A binder for this site on a RidA family protein from Actinomycetes had to cover a helical surface of small, mostly nonpolar side chains while accommodating the charged groups around it. The starting design, a 71-residue minibinder, approached it with the face of a β-sheet. No assay was run; all structures and effects on binding were computational predictions, not measurements.

Target sequence: MSSAVTLIRSSSLSDVAEYAYAASAAVGSRLIFLAGACPLNEDGTTAAVGDYAGQAAKAVENMRIALADAGASINDVISTRVLVASSKQKDLGTAWEVVRAAFGDHDVPSTLMGVTVLGYHDQLVEIEAVAAVLDS

Starting design: SRVKYLEIDGNSVFIFRLDDGSYVFYIFFKKNSYTYEYRSKEKAKKFDKEKMKELEKTAEKQLEEIKAANA

Co-folded model of the target and the binder:
């Protein structure tokens, strides 16, 4: 197994975090910077209008497709940022729980933040990701 | 956690427990890249092993209906 990504745990920081506090990429790895994954249908419309959980699920699956197109998978992700169009922590939590479930044991360093508005019509969730792979 | 993720025949499934204890399933059908939504009337206050077995069977049934509709 030639994983490029190493999750770095802390024995000093709070253990309530649902993510590793850091991750490192192996020397010689290829970095993949994904465009923010949006909950877009193939026709350009936003899926699951008004539904934070449904949009998070769609965004994750669009991210998986983008990763595969770049020769990577979700386990190659080294860092994420989850952007949620809301001022309510409940909505952030809803989107977060979906994203966290998709990543499983690969709990990468992550930022979760509320934003005023996202770029597509009806868009509530966006996921930025960086991945690292060893091509041999 | 009120979200569970699983994979059935290469299709991603998210099971989300709503505030009223009912469930919504988001099933990403790999063949056409479309996400299907199914809202279940089943209710529970938590995901335990017995409830998860029932929900997985529900997800499998819904996926079979999606496959049939797209055959």
């Amino acid at each position: 197994m030639s994983s490029a990504v190493t999750l770095i745990r802390s024995s000093s920081l709070s253990d309530v975090a649902e993510y590793a506090y850091a991750a490192s990429a192996a020397v010689g790895s290829r970095l993949i910077f994904l465009a923010g994954a949006c909950p877009l249908n193939e026709d350009g419309t936003t899926a699951a209008v008004g539904d934070y959980a449904g949009q998070a699920a769609k965004a994750v699956e669009n991210m998986r497709i983008a990763l595969a197109d770049a020769g990577a998978s979700i386990n190659d992700v080294i860092s994420t940022r989850v952007l949620v169009a809301s001022s309510k922590q409940k909505d952030l939590g809803t989107a977060w729980e979906v994203v966290r479930a998709a990543f499983g044991d690969h709990d990468v360093p992550s930022t979760l933040m509320g934003v005023t508005v996202l770029g597509y019509h009806d868009q509530l969730v966006e996921i930025e990701a960086v991945a690292a792979v060893l091509d041999s | 956690s009120r979200v569970k993720y699983l994979e059935i025949d290469g299709n991603s499934v998210f099971i989300f427990r709503l505030d009223d204890g009912s469930y919504v399933f988001y099933i990403f059908f790999k063949k056409n890249s479309y996400t299907y939504e199914y809202r279940s009337k089943e209710k529970a206050k938590k995901f335990d092993k017995e409830k998860m077995k029932e929900l997985e069977k529900t997800a499998e049934k819904q996926l079979e209906e999606i496959k049939a509709a797209n055959a």

Per the model, the binder edit F14M probably left recognition of the target intact. F14 had lain against the target's A57, V60, E61, V98 and A102, whereas methionine reached only A57 and V98. Binder Y5 also traded its hydrogen bond with target R64 for one with the V98 backbone. A long, flexible nonpolar chain apparently could stand in for the ring, but with no gain, the starting design stayed.

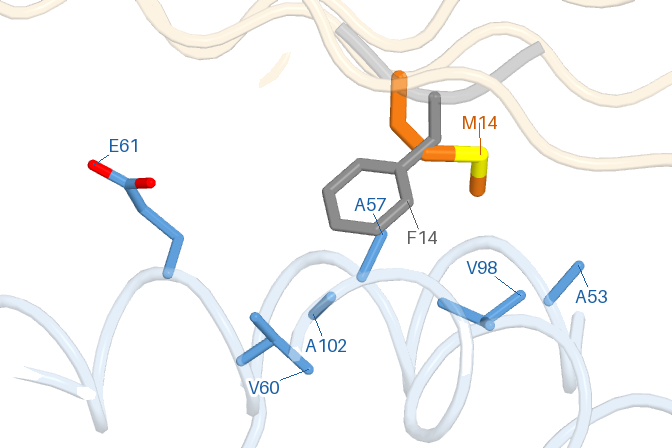
F14M beside target A57, V60, V98 and A102, with the old side chain gray, the new one orange and target residues blue. Throughout, dashed lines are the polar contacts of just the one model drawn; some don't hold up in repeat predictions, and the text doesn't count them.

With F16Y/D19M, predicted binding weakened. Binder F16 had covered the target's A53, T94 and V98, and binder D19 had formed a salt bridge with target K90. The variant could not be placed reliably. Either the added hydroxyl or the lost charge might have been responsible, and both edits were dropped.

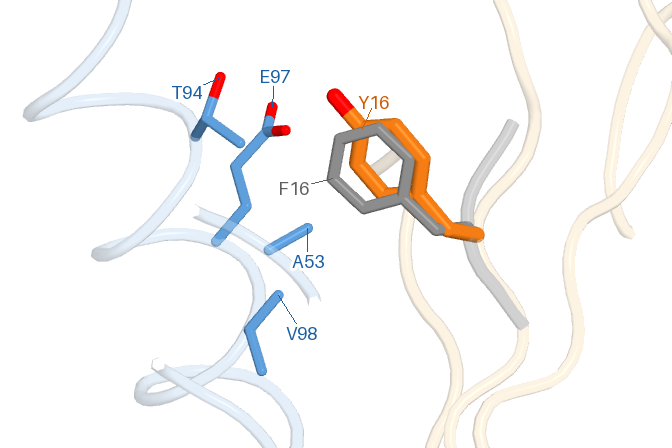
F16Y near target A53, T94, E97 and V98.

The F14L variant's modelled grip on the target was looser than the starting design's, and its position was uncertain. Since methionine had been tolerated, nonpolar character alone seemed insufficient. Leucine, which branches and reaches less far, may have been unable to span the gap between the target's A57 and V98.

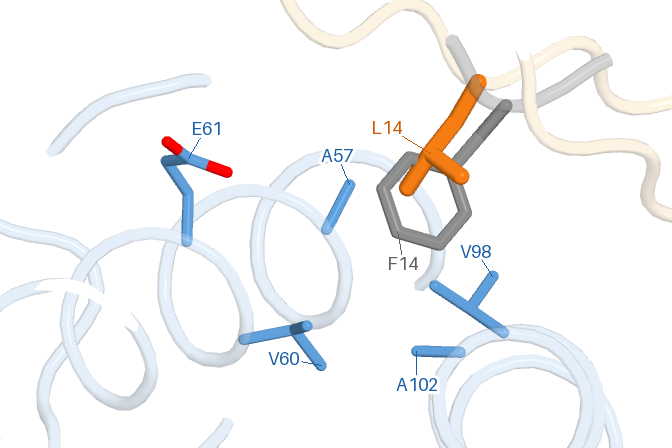
F14L among target A57, V60, E61, V98 and A102.

Per the model, Y5K/F16K probably impaired recognition. Binder Y5 had hydrogen-bonded to target R64 and rested on A101 and A102, while F16 had covered the patch around target V98. No dependable complex emerged. Lysines would bring positive charge onto nonpolar surface and close to R64, a plausible cost that could not be assigned to either edit alone.

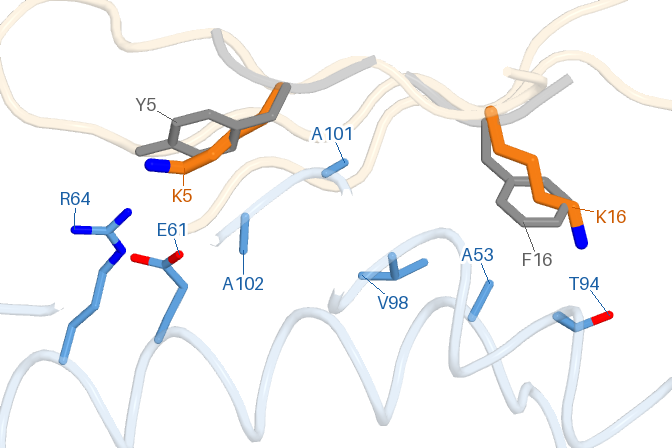
Y5K/F16K near target A53, R64, T94, V98, A101 and A102.

With F14N, computed binding weakened sharply, and the binder found no convincing placement. Asparagine is short and polar. Where phenylalanine had met the target's A57, V60 and V98, an amide would probably give up water without finding good hydrogen-bond partners.

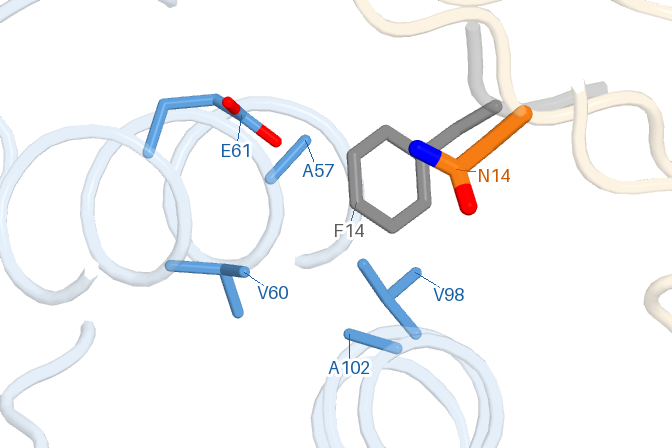
F14N facing target A57, V60, V98 and A102.

The F28K variant's predicted grip was far looser than that of the starting design. Binder F28 had leaned on target E61, so a lysine might have been expected to form a salt bridge, but no trustworthy arrangement appeared. The ring may have mattered for covering the glutamate's hydrocarbon portion, or lysine may have been repelled by nearby target K58.

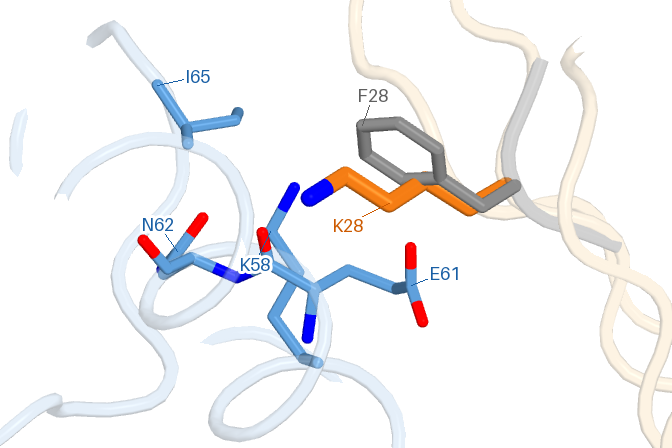
F28K, with the variant laid onto the earlier pose, near target K58, E61, N62 and I65.

Per the model, V3L/F14Q probably impaired recognition severely, and the binding geometry was left unresolved. Binder V3 had sat against the target's E97, V98 and A101. Leucine added bulk there, while glutamine put another amide at position 14. The result agreed with F14N, though the leucine could also have contributed.

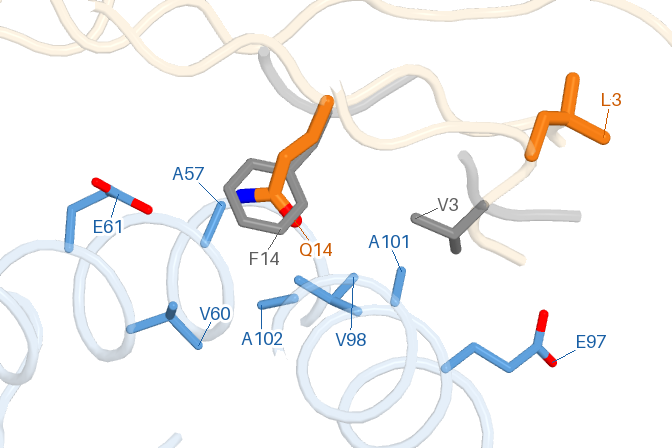
V3L/F14Q, with the variant laid onto the earlier pose, near target A57, V60, E97, V98 and A101.

With V3A, predicted binding improved greatly. Alanine still touched the target's E97 and V98 but no longer reached A101. Across the sheet, binder Y26 gained a hydrogen bond to the backbone of target G54, and binder T35 replaced S33 as the hydrogen-bond partner of target K58. The smaller side chain may have let the whole sheet settle more comfortably against the helices. This became the best design so far.

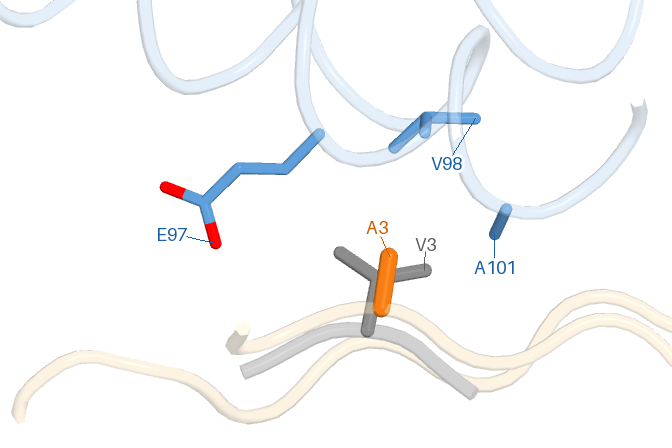
V3A beside target E97, V98 and A101.

The A3V/F28I variant's modelled grip was much looser than that of the best design so far. Valine touched target A101 again, and the binder lost the Y26 and T35 hydrogen bonds that had come with alanine. Binder F28, which by then lay across the target's A57, K58 and E61, gave way to an isoleucine that missed K58. Undoing V3A could have explained the decline, so the cost of isoleucine remained unknown.

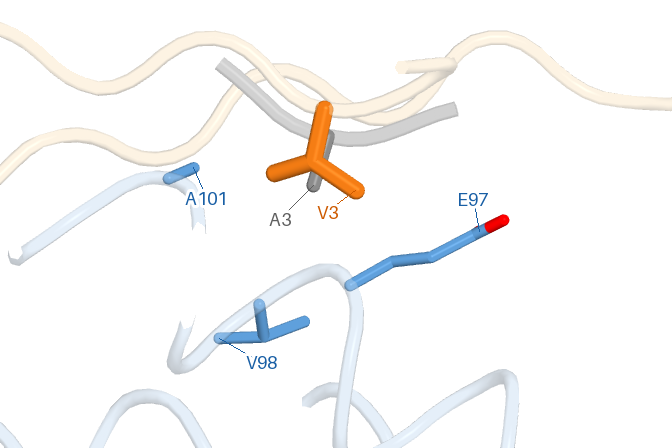
A3V beside target E97, V98 and A101.

Per the model, A3L/F28P probably damaged recognition badly, leaving no credible bound arrangement. Leucine put bulk back against the target's E97 and V98. Proline removed the ring that had covered A57, K58 and E61, and its lack of a backbone NH would tend to disrupt the binder's third strand. Either edit could have sufficed, and the V3A design was retained.

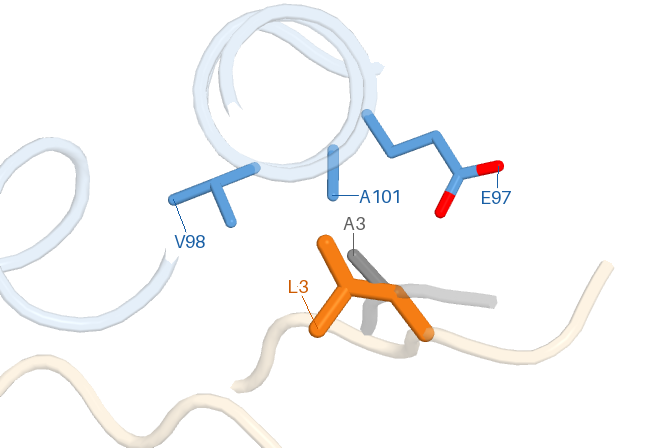
A3L facing target E97, V98 and A101.

With D19E/S33M, computed binding improved. Binder S33 had only grazed target K58, whereas methionine lay against it, presumably along the lysine's hydrocarbon stem. The backbone of binder K31 took over from T35 in hydrogen-bonding to K58, and binder E37 was no longer close to the like-charged target D51. E19, however, did not hold the salt bridge that D19 had made with target K90. The contacts pointed toward methionine, but neither edit was tried alone. Both joined V3A in the best design so far.

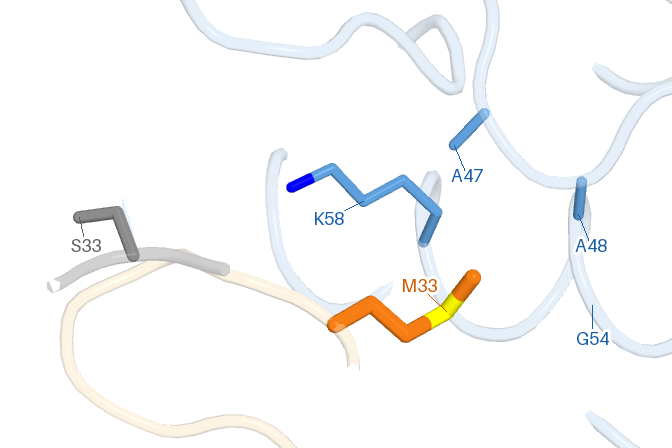
S33M near target A47, A48, G54 and K58, with the old binder laid onto the new pose.

The F16Y variant's predicted grip was no tighter or looser than before. Tyrosine kept the ring's contacts with the target's A53, T94 and V98 and added a hydrogen bond to T94, while binder R2 lost its own bond to that threonine. The exchange may have cancelled out, and a salt bridge from binder E19 to target K90 brought no evident gain. This tolerance cast suspicion on D19M in the earlier pair, although the surrounding design had since changed. F16 was kept.

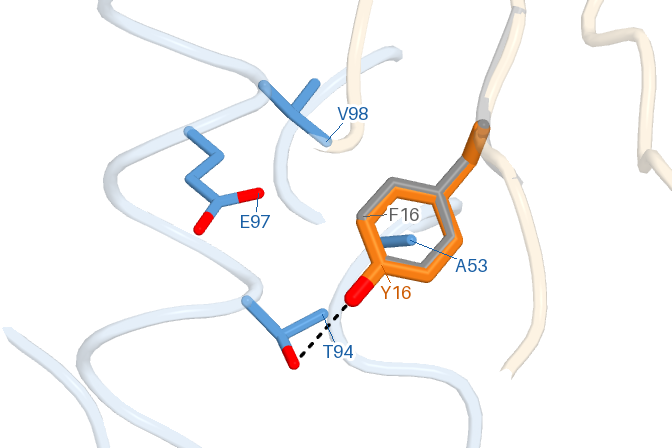
F16Y against target A53, T94, E97 and V98.

Per the model, K4A/E37G probably left recognition intact. Binder position 4 only brushed target A101 as either lysine or alanine, and position 37 had no persistent partner before or after. Both side chains seemed dispensable to the interface, and neither edit was adopted.

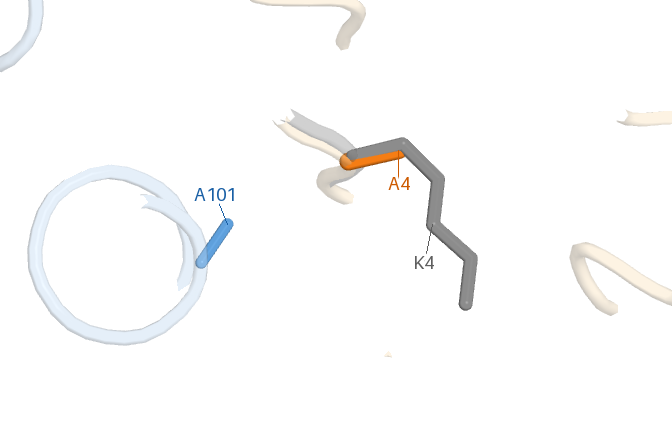
K4A near target A101.

With R2N, modelled binding held steady. Binder R2 had formed a salt bridge with target E97 and a hydrogen bond with T94. Asparagine lost both, but kept the backbone hydrogen bond and close contact with E97 and added a hydrogen bond of its own to that glutamate. The E19 bridge to target K90 also reappeared. A neutral polar group seemed adequate at this edge, though it did not displace arginine.

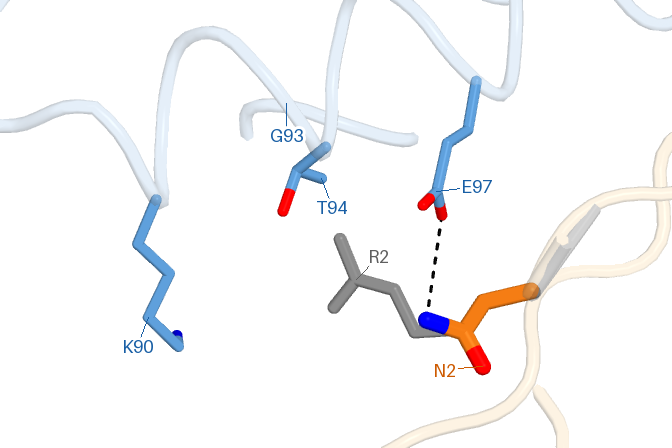
R2N near target K90, G93, T94 and E97.

The R2N/F16Y variant's computed grip matched that of the best design so far. Binder N2 retained just a hydrogen bond to target E97, while Y16 supplied one to T94 and kept its nonpolar contacts. Tyrosine no longer had arginine as a rival for T94, yet combining these separately neutral edits brought no advantage.

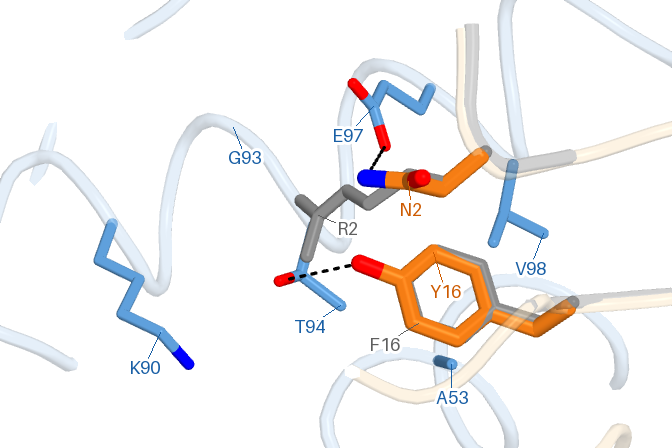
R2N/F16Y near target A53, T94, E97 and V98.

Per the model, F16Y/K53A probably preserved recognition. The binder's K53 lay in its helix and had no lasting contact with the target, nor did the alanine replacing it. Y16 again bonded to target T94, while binder R2 lost both that partner and its salt bridge with E97, a further hint that this charge pair was expendable. The edits were not carried forward.

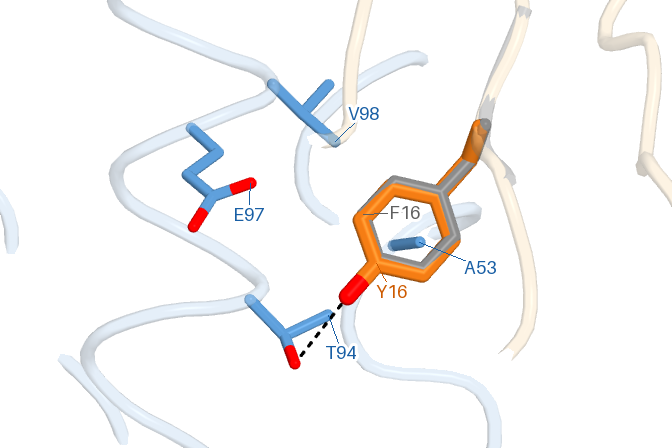
F16Y beside target A53, T94, E97 and V98.

With K4A/F16Y, predicted binding was essentially unchanged. Binder A4 remained at the fringe of target A101. Y16 touched the target's A53 and hydrogen-bonded to T94 but slipped off V98, and binder R2 lost the same links to T94 and E97. The contacts did not explain why these losses cost so little, and the pair was set aside.

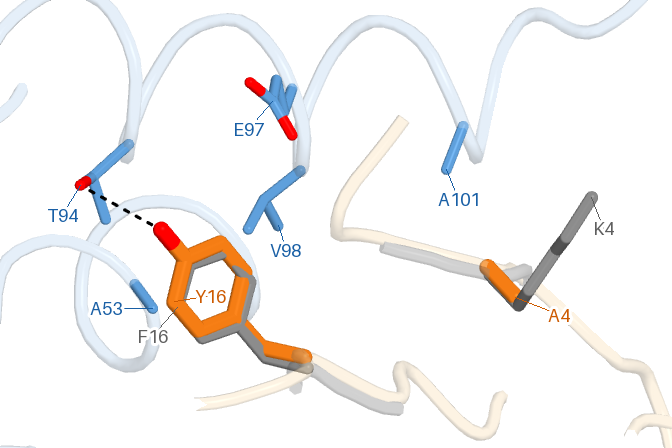
K4A/F16Y near target A53, T94, V98 and A101.

The best design overall carried V3A/D19E/S33M. It was predicted to bind far better than the starting design, with a confidently modelled interface.

Final design: SRAKYLEIDGNSVFIFRLEDGSYVFYIFFKKNMYTYEYRSKEKAKKFDKEKMKELEKTAEKQLEEIKAANA

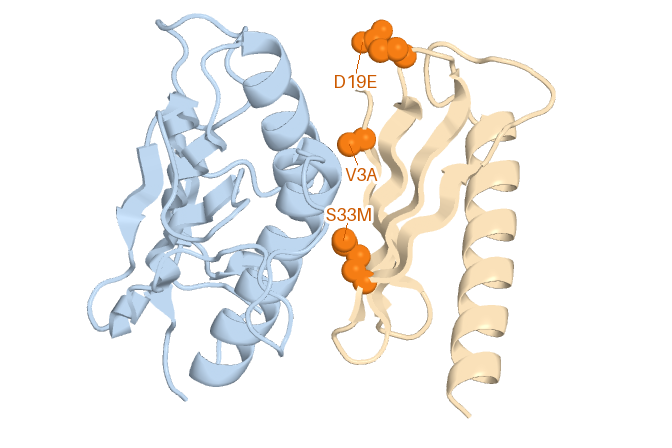
The whole final complex, with the target pale blue, the binder pale orange and the side chains that differ from the start as orange spheres.

The predictions favored a binder that laid large nonpolar side chains over the target's small helical residues. Position 14 needed phenylalanine or methionine to reach both A57 and V98, and position 16 accepted phenylalanine or tyrosine over A53 and T94. Position 3, against the target's E97 and V98, did best as alanine, the clearest gain from a single edit. Around the target's K58, the favored arrangement was F28 and M33 alongside a backbone hydrogen bond from binder K31, although methionine's benefit was seen only together with D19E.

At the margins, binder Y5 hydrogen-bonded to target R64, Y26 to D51 and S12 to E61, though none was varied alone. Position 2 took arginine or asparagine opposite target E97, and the salt bridges to E97 and K90 came and went with little predicted effect. The predictions argued against leucine or a polar amide at position 14, lysine at 28 and extra bulk at 3, and, on the evidence of paired edits only, against lysines at 5 and 16 and proline at 28.